Designing a nanobody against a Rhodococcus SRPBCC protein

The target was an SRPBCC family protein from Rhodococcus zopfii: MASVTREITIAADADRAWQVLGDFTDGPVRMAPGFVLDSVLSEPGVRTVTFADGTVLREREITVDGRGRRLVYAIVGGTAPPEHDNASIQVSPLTDGRCTVTWTHDVLPAEFAPAWGRNMELVLDLFQKTLEGAQGIST

The starting nanobody was: QVQLQESGGGLVQAGGSLRLSCAVSGISVSKSIMYWYRQAPGKQRELVAIILAKGVTRYADSAKGRFTISRDNTKNTVYLQMDNLKPEDTAVYYCNALRLGKEYWGQGTQVTVSS

Structure prediction before any mutation:
Amino acid sequence: MASVTREITIAADADRAWQVLGDFTDGPVRMAPGFVLDSVLSEPGVRTVTFADGTVLREREITVDGRGRRLVYAIVGGTAPPEHDNASIQVSPLTDGRCTVTWTHDVLPAEFAPAWGRNMELVLDLFQKTLEGAQGIST
Amino acid sequence: QVQLQESGGGLVQAGGSLRLSCAVSGISVSKSIMYWYRQAPGKQRELVAIILAKGVTRYADSAKGRFTISRDNTKNTVYLQMDNLKPEDTAVYYCNALRLGKEYWGQGTQVTVSS
Repeated sequence: MASVTREITIAADADRAWQVLGDFTDGPVRMAPGFVLDSVLSEPGVRTVTFADGTVLREREITVDGRGRRLVYAIVGGTAPPEHDNASIQVSPLTDGRCTVTWTHDVLPAEFAPAWGRNMELVLDLFQKTLEGAQGIST
Repeated sequence: QVQLQESGGGLVQAGGSLRLSCAVSGISVSKSIMYWYRQAPGKQRELVAIILAKGVTRYADSAKGRFTISRDNTKNTVYLQMDNLKPEDTAVYYCNALRLGKEYWGQGTQVTVSS
């Protein structure tokens, strides 16, 4: 399957989650501290994201919709990039003051999807712990 | 050729300790993200612990306070020290590496905790 989705519930309101995700330049480091080492806007509309394993990905902004709390981006280059990768992250408020974060990658070739799914789970766990005040990363 | 070889599993009584090792060849553990996963019979494989290339560690809630991930860069080996073991820790434990966007898995080592 060339599509992979992961969802998590965070004990934080949607605006707090969106303040991180909607920051296209710095969002990746803030979302996944320690897993993402650096994120910079390397040309208009493209962030270059550096991961702790030495991977570098170039990610093109497609949509940053603050009203809908939706981010869409595509992987357009970097270290052994997929042929095609479009990603969306949706933040949705819950009635009890929590939020959900739903992240989808549509990727080719489909063999990327399992590894993407495992990394997405890790990143969402890091994000949840960061927003909830949990100290999951030691230096 | 990249290889990850786990060892140190076995049978231990509840409350006991084990130290798992993952000997790595073909990639550097100091430049990789290294993971321990486990899989109990009939369950999904789950994350136990992570050590990032910069040495930062993370643990699943079930492992916090009992398990310690570490590495020896000279031996290119990653360890999982497991203390105060419980029957629910019974699983096959896997070493996993991410380096330059590629994943590598070991064959697993069985840990069995008897009551």

The site combined target loops around G34, F35 and D53 with a helical face bearing R118, L122, L126 and K129. The nanobody's CDR1 and CDR2 supplied mostly hydrophobic packing, while CDR3 hydrogen-bonded to target D53 and T55. Numbering is sequential along each chain, with no antibody scheme. All structures and binding outcomes here were computed, not measured.

The first step, V56R in CDR2, probably impaired recognition of the target, according to the model. The valine had no steady contact, yet with a long, charged arginine there the binder could not be placed reliably. Valine stayed.

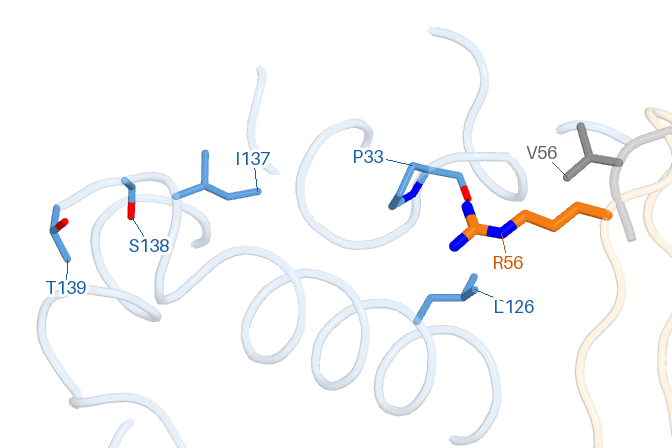
V56R near target P33 and L126, with the old side chain gray, the new one orange and target residues blue. The close-ups each come from a single predicted structure, whose polar contacts are dashed; some don't hold up in repeat predictions, and the text doesn't count them.

With L98K and L100I in CDR3, the predicted grip weakened, and neither was kept. Binder L98 had rested against target D53, while L100 hydrogen-bonded to it through the backbone. The variant's pose was uncertain, so neither the new charge nor the altered branching could be singled out.

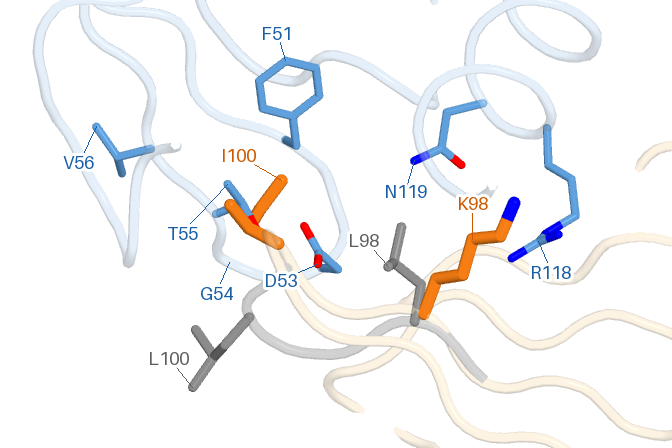
L98K and L100I overlaid on the earlier pose, near target D53, G54 and N119.

Y35W in CDR1 and G101T in CDR3 brought a predicted loss of affinity and were dropped. The tyrosine had only grazed the target, and the glycine's backbone had bonded to target D53 and T55. Both substitutions added bulk, but no dependable pose showed what that did.

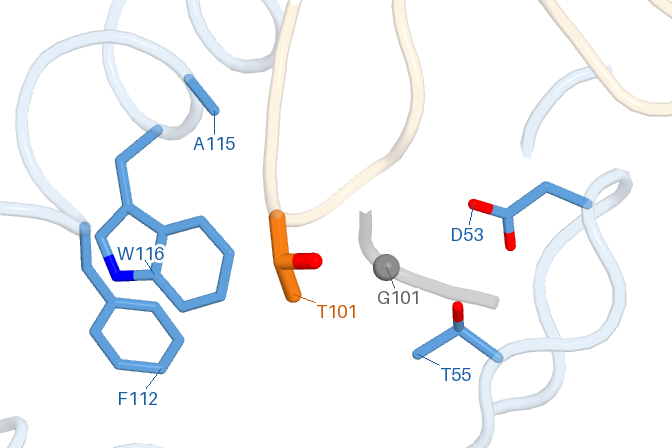
G101T near target D53, T55 and W116.

Pairing L52M in CDR2 with G101Q gave a large computed gain and became the working design. Methionine kept leucine's packing against target G34 and F35, and binder V56 now met G34 too. Glutamine preserved the backbone bonds while packing against target T55 and A80 and hydrogen-bonding to A80's backbone. Its reach and amide tip plausibly helped, though the two substitutions were not separated.

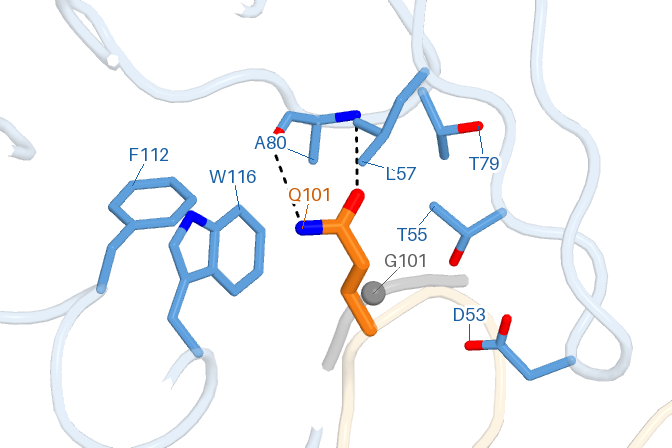
G101Q near target D53, T55 and A80.

For the binder carrying L100P, modelled association was strongly disfavored, and leucine stayed. No trustworthy pose emerged. Proline lacks an amide hydrogen and constrains the chain, so it may have disrupted this position's backbone bonds to target D53.

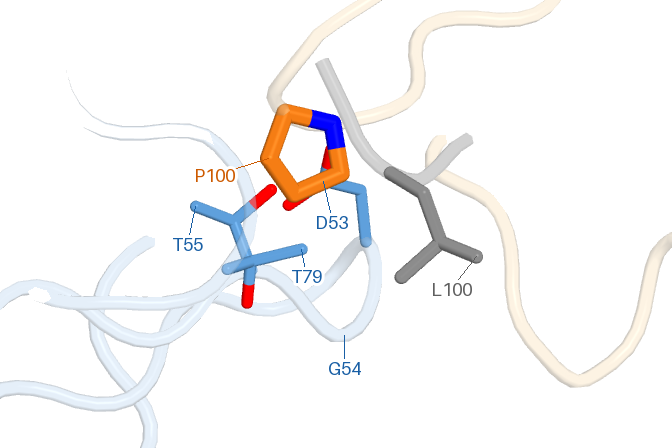
L100P overlaid on the earlier pose, near target D53 and G54.

I33M in CDR1 was predicted to impair binding greatly and was discarded. Methionine touched the same target residues as isoleucine, F35, A52 and D53, so the contacts did not explain the loss.

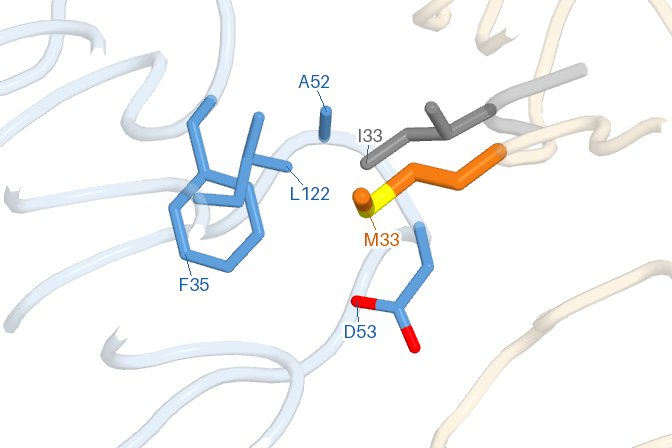
I33M near target F35, A52 and D53.

Per the model, R58L in CDR2 probably enhanced recognition, and it joined the working design. Both side chains lay against target L126. Leucine may have suited that hydrophobic neighbor better while removing a positive charge near target K129.

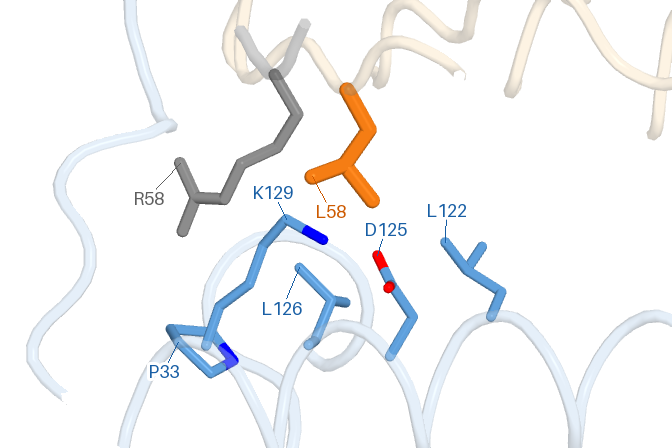
R58L near target L126 and K129.

With I50V in CDR2, the binder was expected to grip better, and valine was carried forward. The smaller side chain still met target L122, while binder A53 traded packing on target A52 for a backbone hydrogen bond with target G34. Trimming one carbon may have let the loop settle differently.

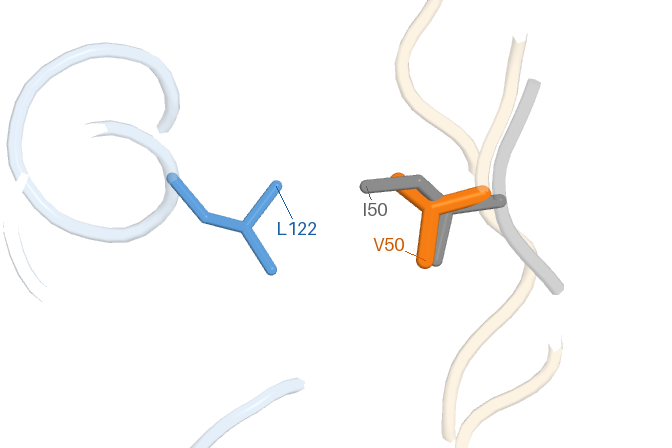
I50V beside target L122.

The prediction for V56T in CDR2 with E103W in CDR3 was a loss of affinity, so both were dropped. Threonine still touched target G34, but tryptophan replaced a salt bridge to target R118 with packing alone. Binder A53 also lost its backbone bond. New packing elsewhere in CDR2 apparently did not compensate.

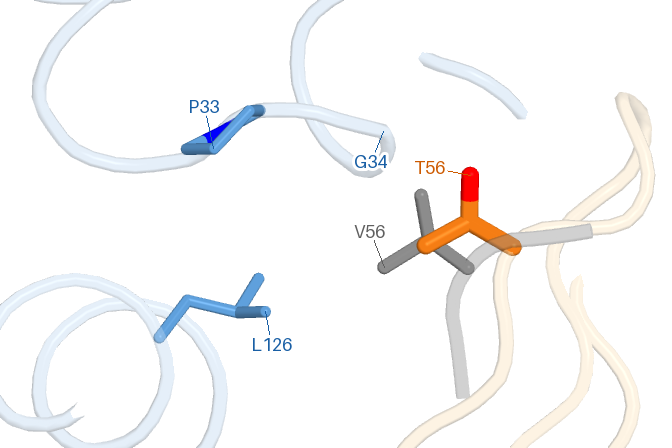
V56T near target P33 and G34.

S32Y in CDR1 led to a large computed loss and was rejected. Serine had just brushed target A52 and D53. An aromatic ring may have been too bulky there, though the pose was too uncertain to tell.

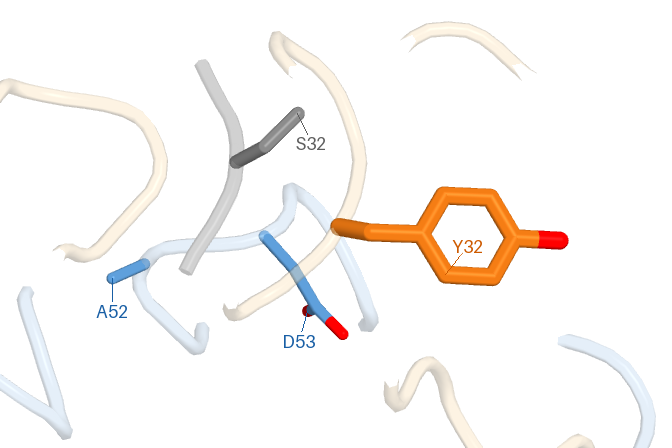
S32Y near target A52 and D53.

With S32K, modelled association was strongly disfavored relative to the working design, which kept serine. Lysine scarcely reached target A52, and binder I33 and R99 both lost their contacts with target D53. Along with the tyrosine result, this suggested little room for large residues.

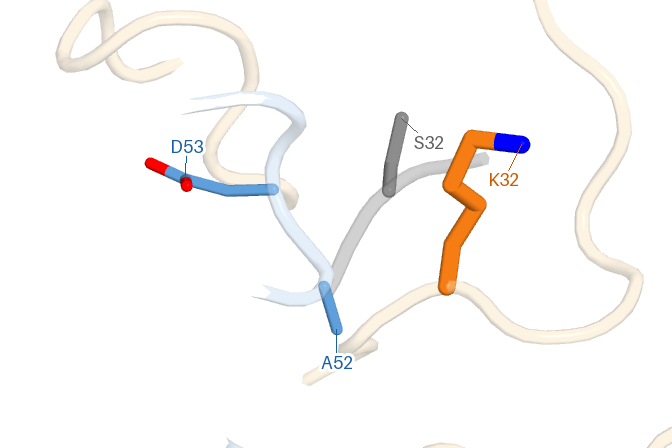
S32K near target A52 and D53.

I33T was predicted to impair binding severely and was set aside. Threonine is branched like isoleucine but smaller and polar, perhaps a poor partner for target F35. The model offered no reliable pose to check this.

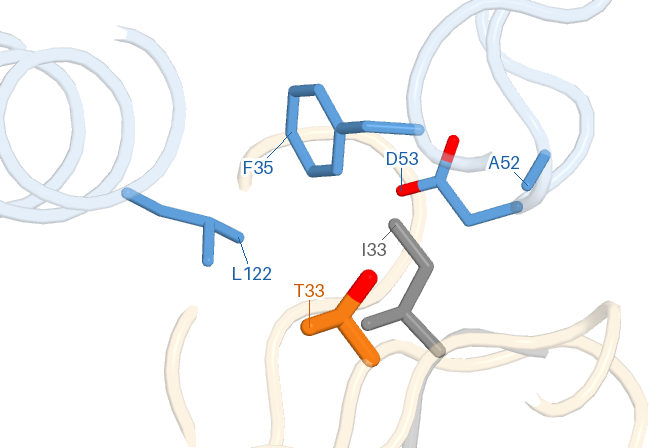
I33T near target F35, A52 and D53.

M52L with V56L probably impaired recognition in the model, and the pair was not adopted. Binder residue 52 lost its contact with target L126, and L56 only skimmed target G34, where valine had packed. The backbone bond from binder A53 to G34 also disappeared, which may have outweighed packing gained elsewhere.

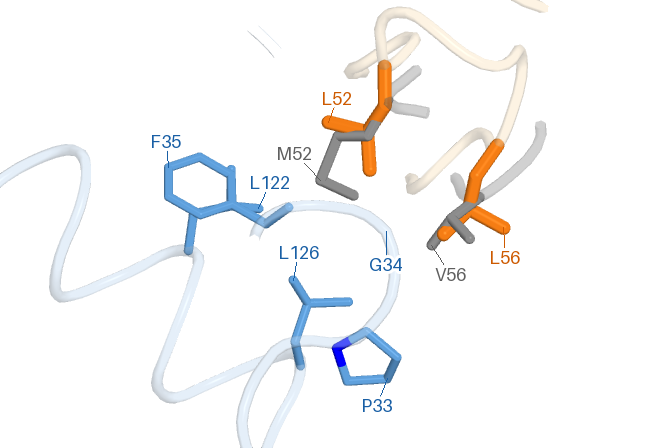
M52L and V56L near target G34, F35 and L126.

With M52L and A53G, the predicted grip improved, and both entered the working design. This time leucine reached target L126 as well as G34 and F35, and glycine kept the backbone bond to G34. Binder Y35 and framework Y37 gained contacts with target R118, and binder K54 met target L37. Glycine's flexibility may have eased the fit. Since M52L appeared in both a loss and a gain, its partner substitution seemed to matter.

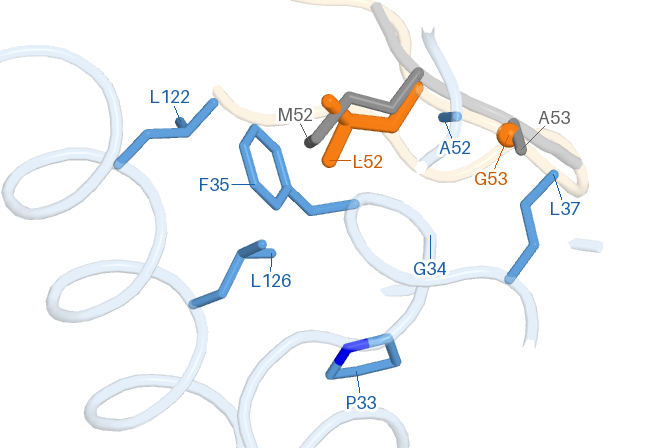
M52L and A53G near target G34, F35 and L37.

Restoring arginine through L58R brought a predicted loss of affinity, so leucine stayed. Arginine formed a salt bridge with target D125, but gave up packing on target L122 and put its charge close to target K129. Binder Y35 and N96 also lost contacts with target R118. The new ion pair was apparently not worth those costs.

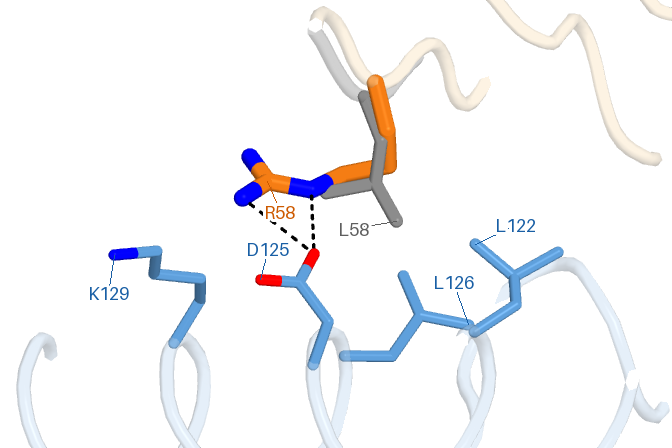
L58R near target L122, D125 and K129.

The variant with L58N and L98F showed lower computed affinity and was dropped. Asparagine hydrogen-bonded to target D125 and K129, and phenylalanine extended its position's packing from target D53 to A115 and N119. However, binder Y35, Y37 and N96 lost packing or hydrogen bonds to target R118, a possible reason the added contacts did not pay off.

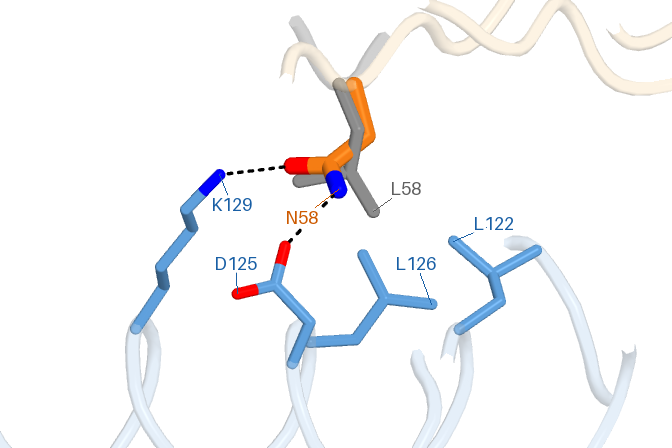
L58N near target D125, L126 and K129.

For the binder carrying L100K and Q101G, predicted association was disfavored, and neither was kept. Lysine reproduced leucine's contacts. Glycine held the backbone bonds but lost glutamine's side-chain contacts with target T55 and A80, and some contacts with target R118 and L37 went too. This fit a useful role for glutamine without isolating it.

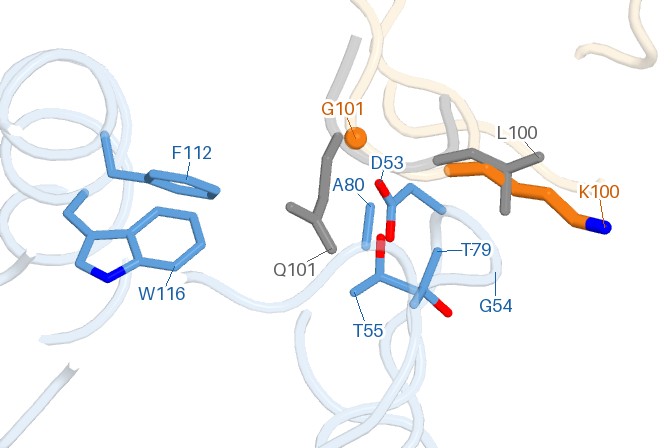
L100K and Q101G near target D53, T55 and A80.

I33N was expected to impair binding sharply, and isoleucine remained. Asparagine still touched target D53 but lost F35 and A52. Because methionine and threonine also fared badly, the position seemed to need isoleucine's shape as well as its hydrophobicity.

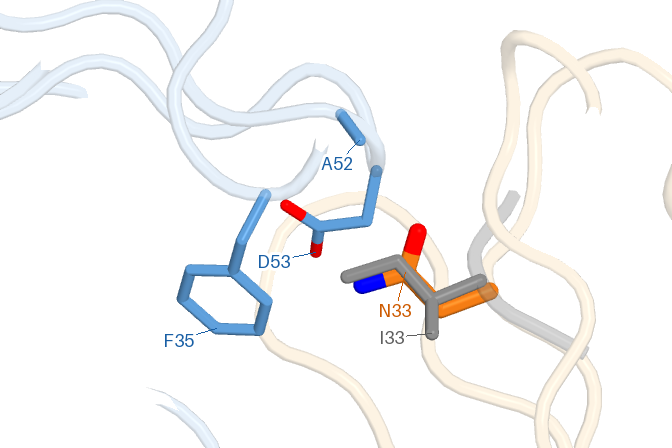
I33N near target F35, A52 and D53.

The best design carried I50V, A53G, R58L and G101Q, had a confidently modelled interface, and was predicted to bind far better than the start: QVQLQESGGGLVQAGGSLRLSCAVSGISVSKSIMYWYRQAPGKQRELVAVILGKGVTLYADSAKGRFTISRDNTKNTVYLQMDNLKPEDTAVYYCNALRLQKEYWGQGTQVTVSS

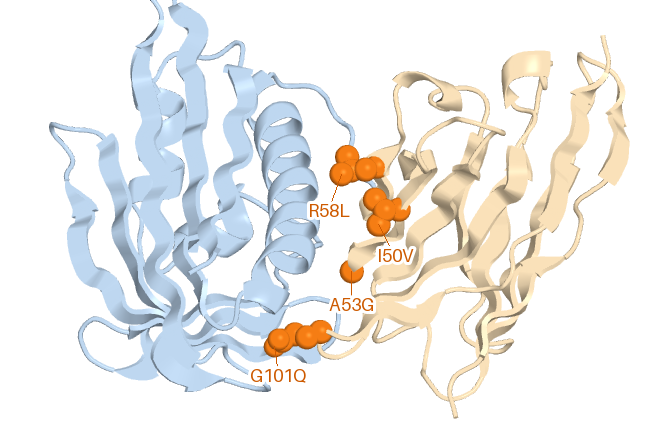
The final complex, with the target pale blue, the binder pale orange and changed side chains as orange spheres.

Overall, the predictions favored compact hydrophobic side chains against target F35, L122 and L126: isoleucine at binder position 33, valine at 50 and leucine at 58, with leucine or methionine at 52. In the best design, binder G53 and V56 met target G34, binder residues 99 to 101 hydrogen-bonded to target D53, and a long, polar glutamine at 101 reached target A80. Binder Y35, Y37, N96 and the acidic E103 surrounded target R118.

The predictions disfavored large residues at binder position 32, every replacement tried at 33, arginine at 56 or 58, and proline at 100. They also tended to favor preserving the contacts around target G34, D53 and R118 over trading them for new ones.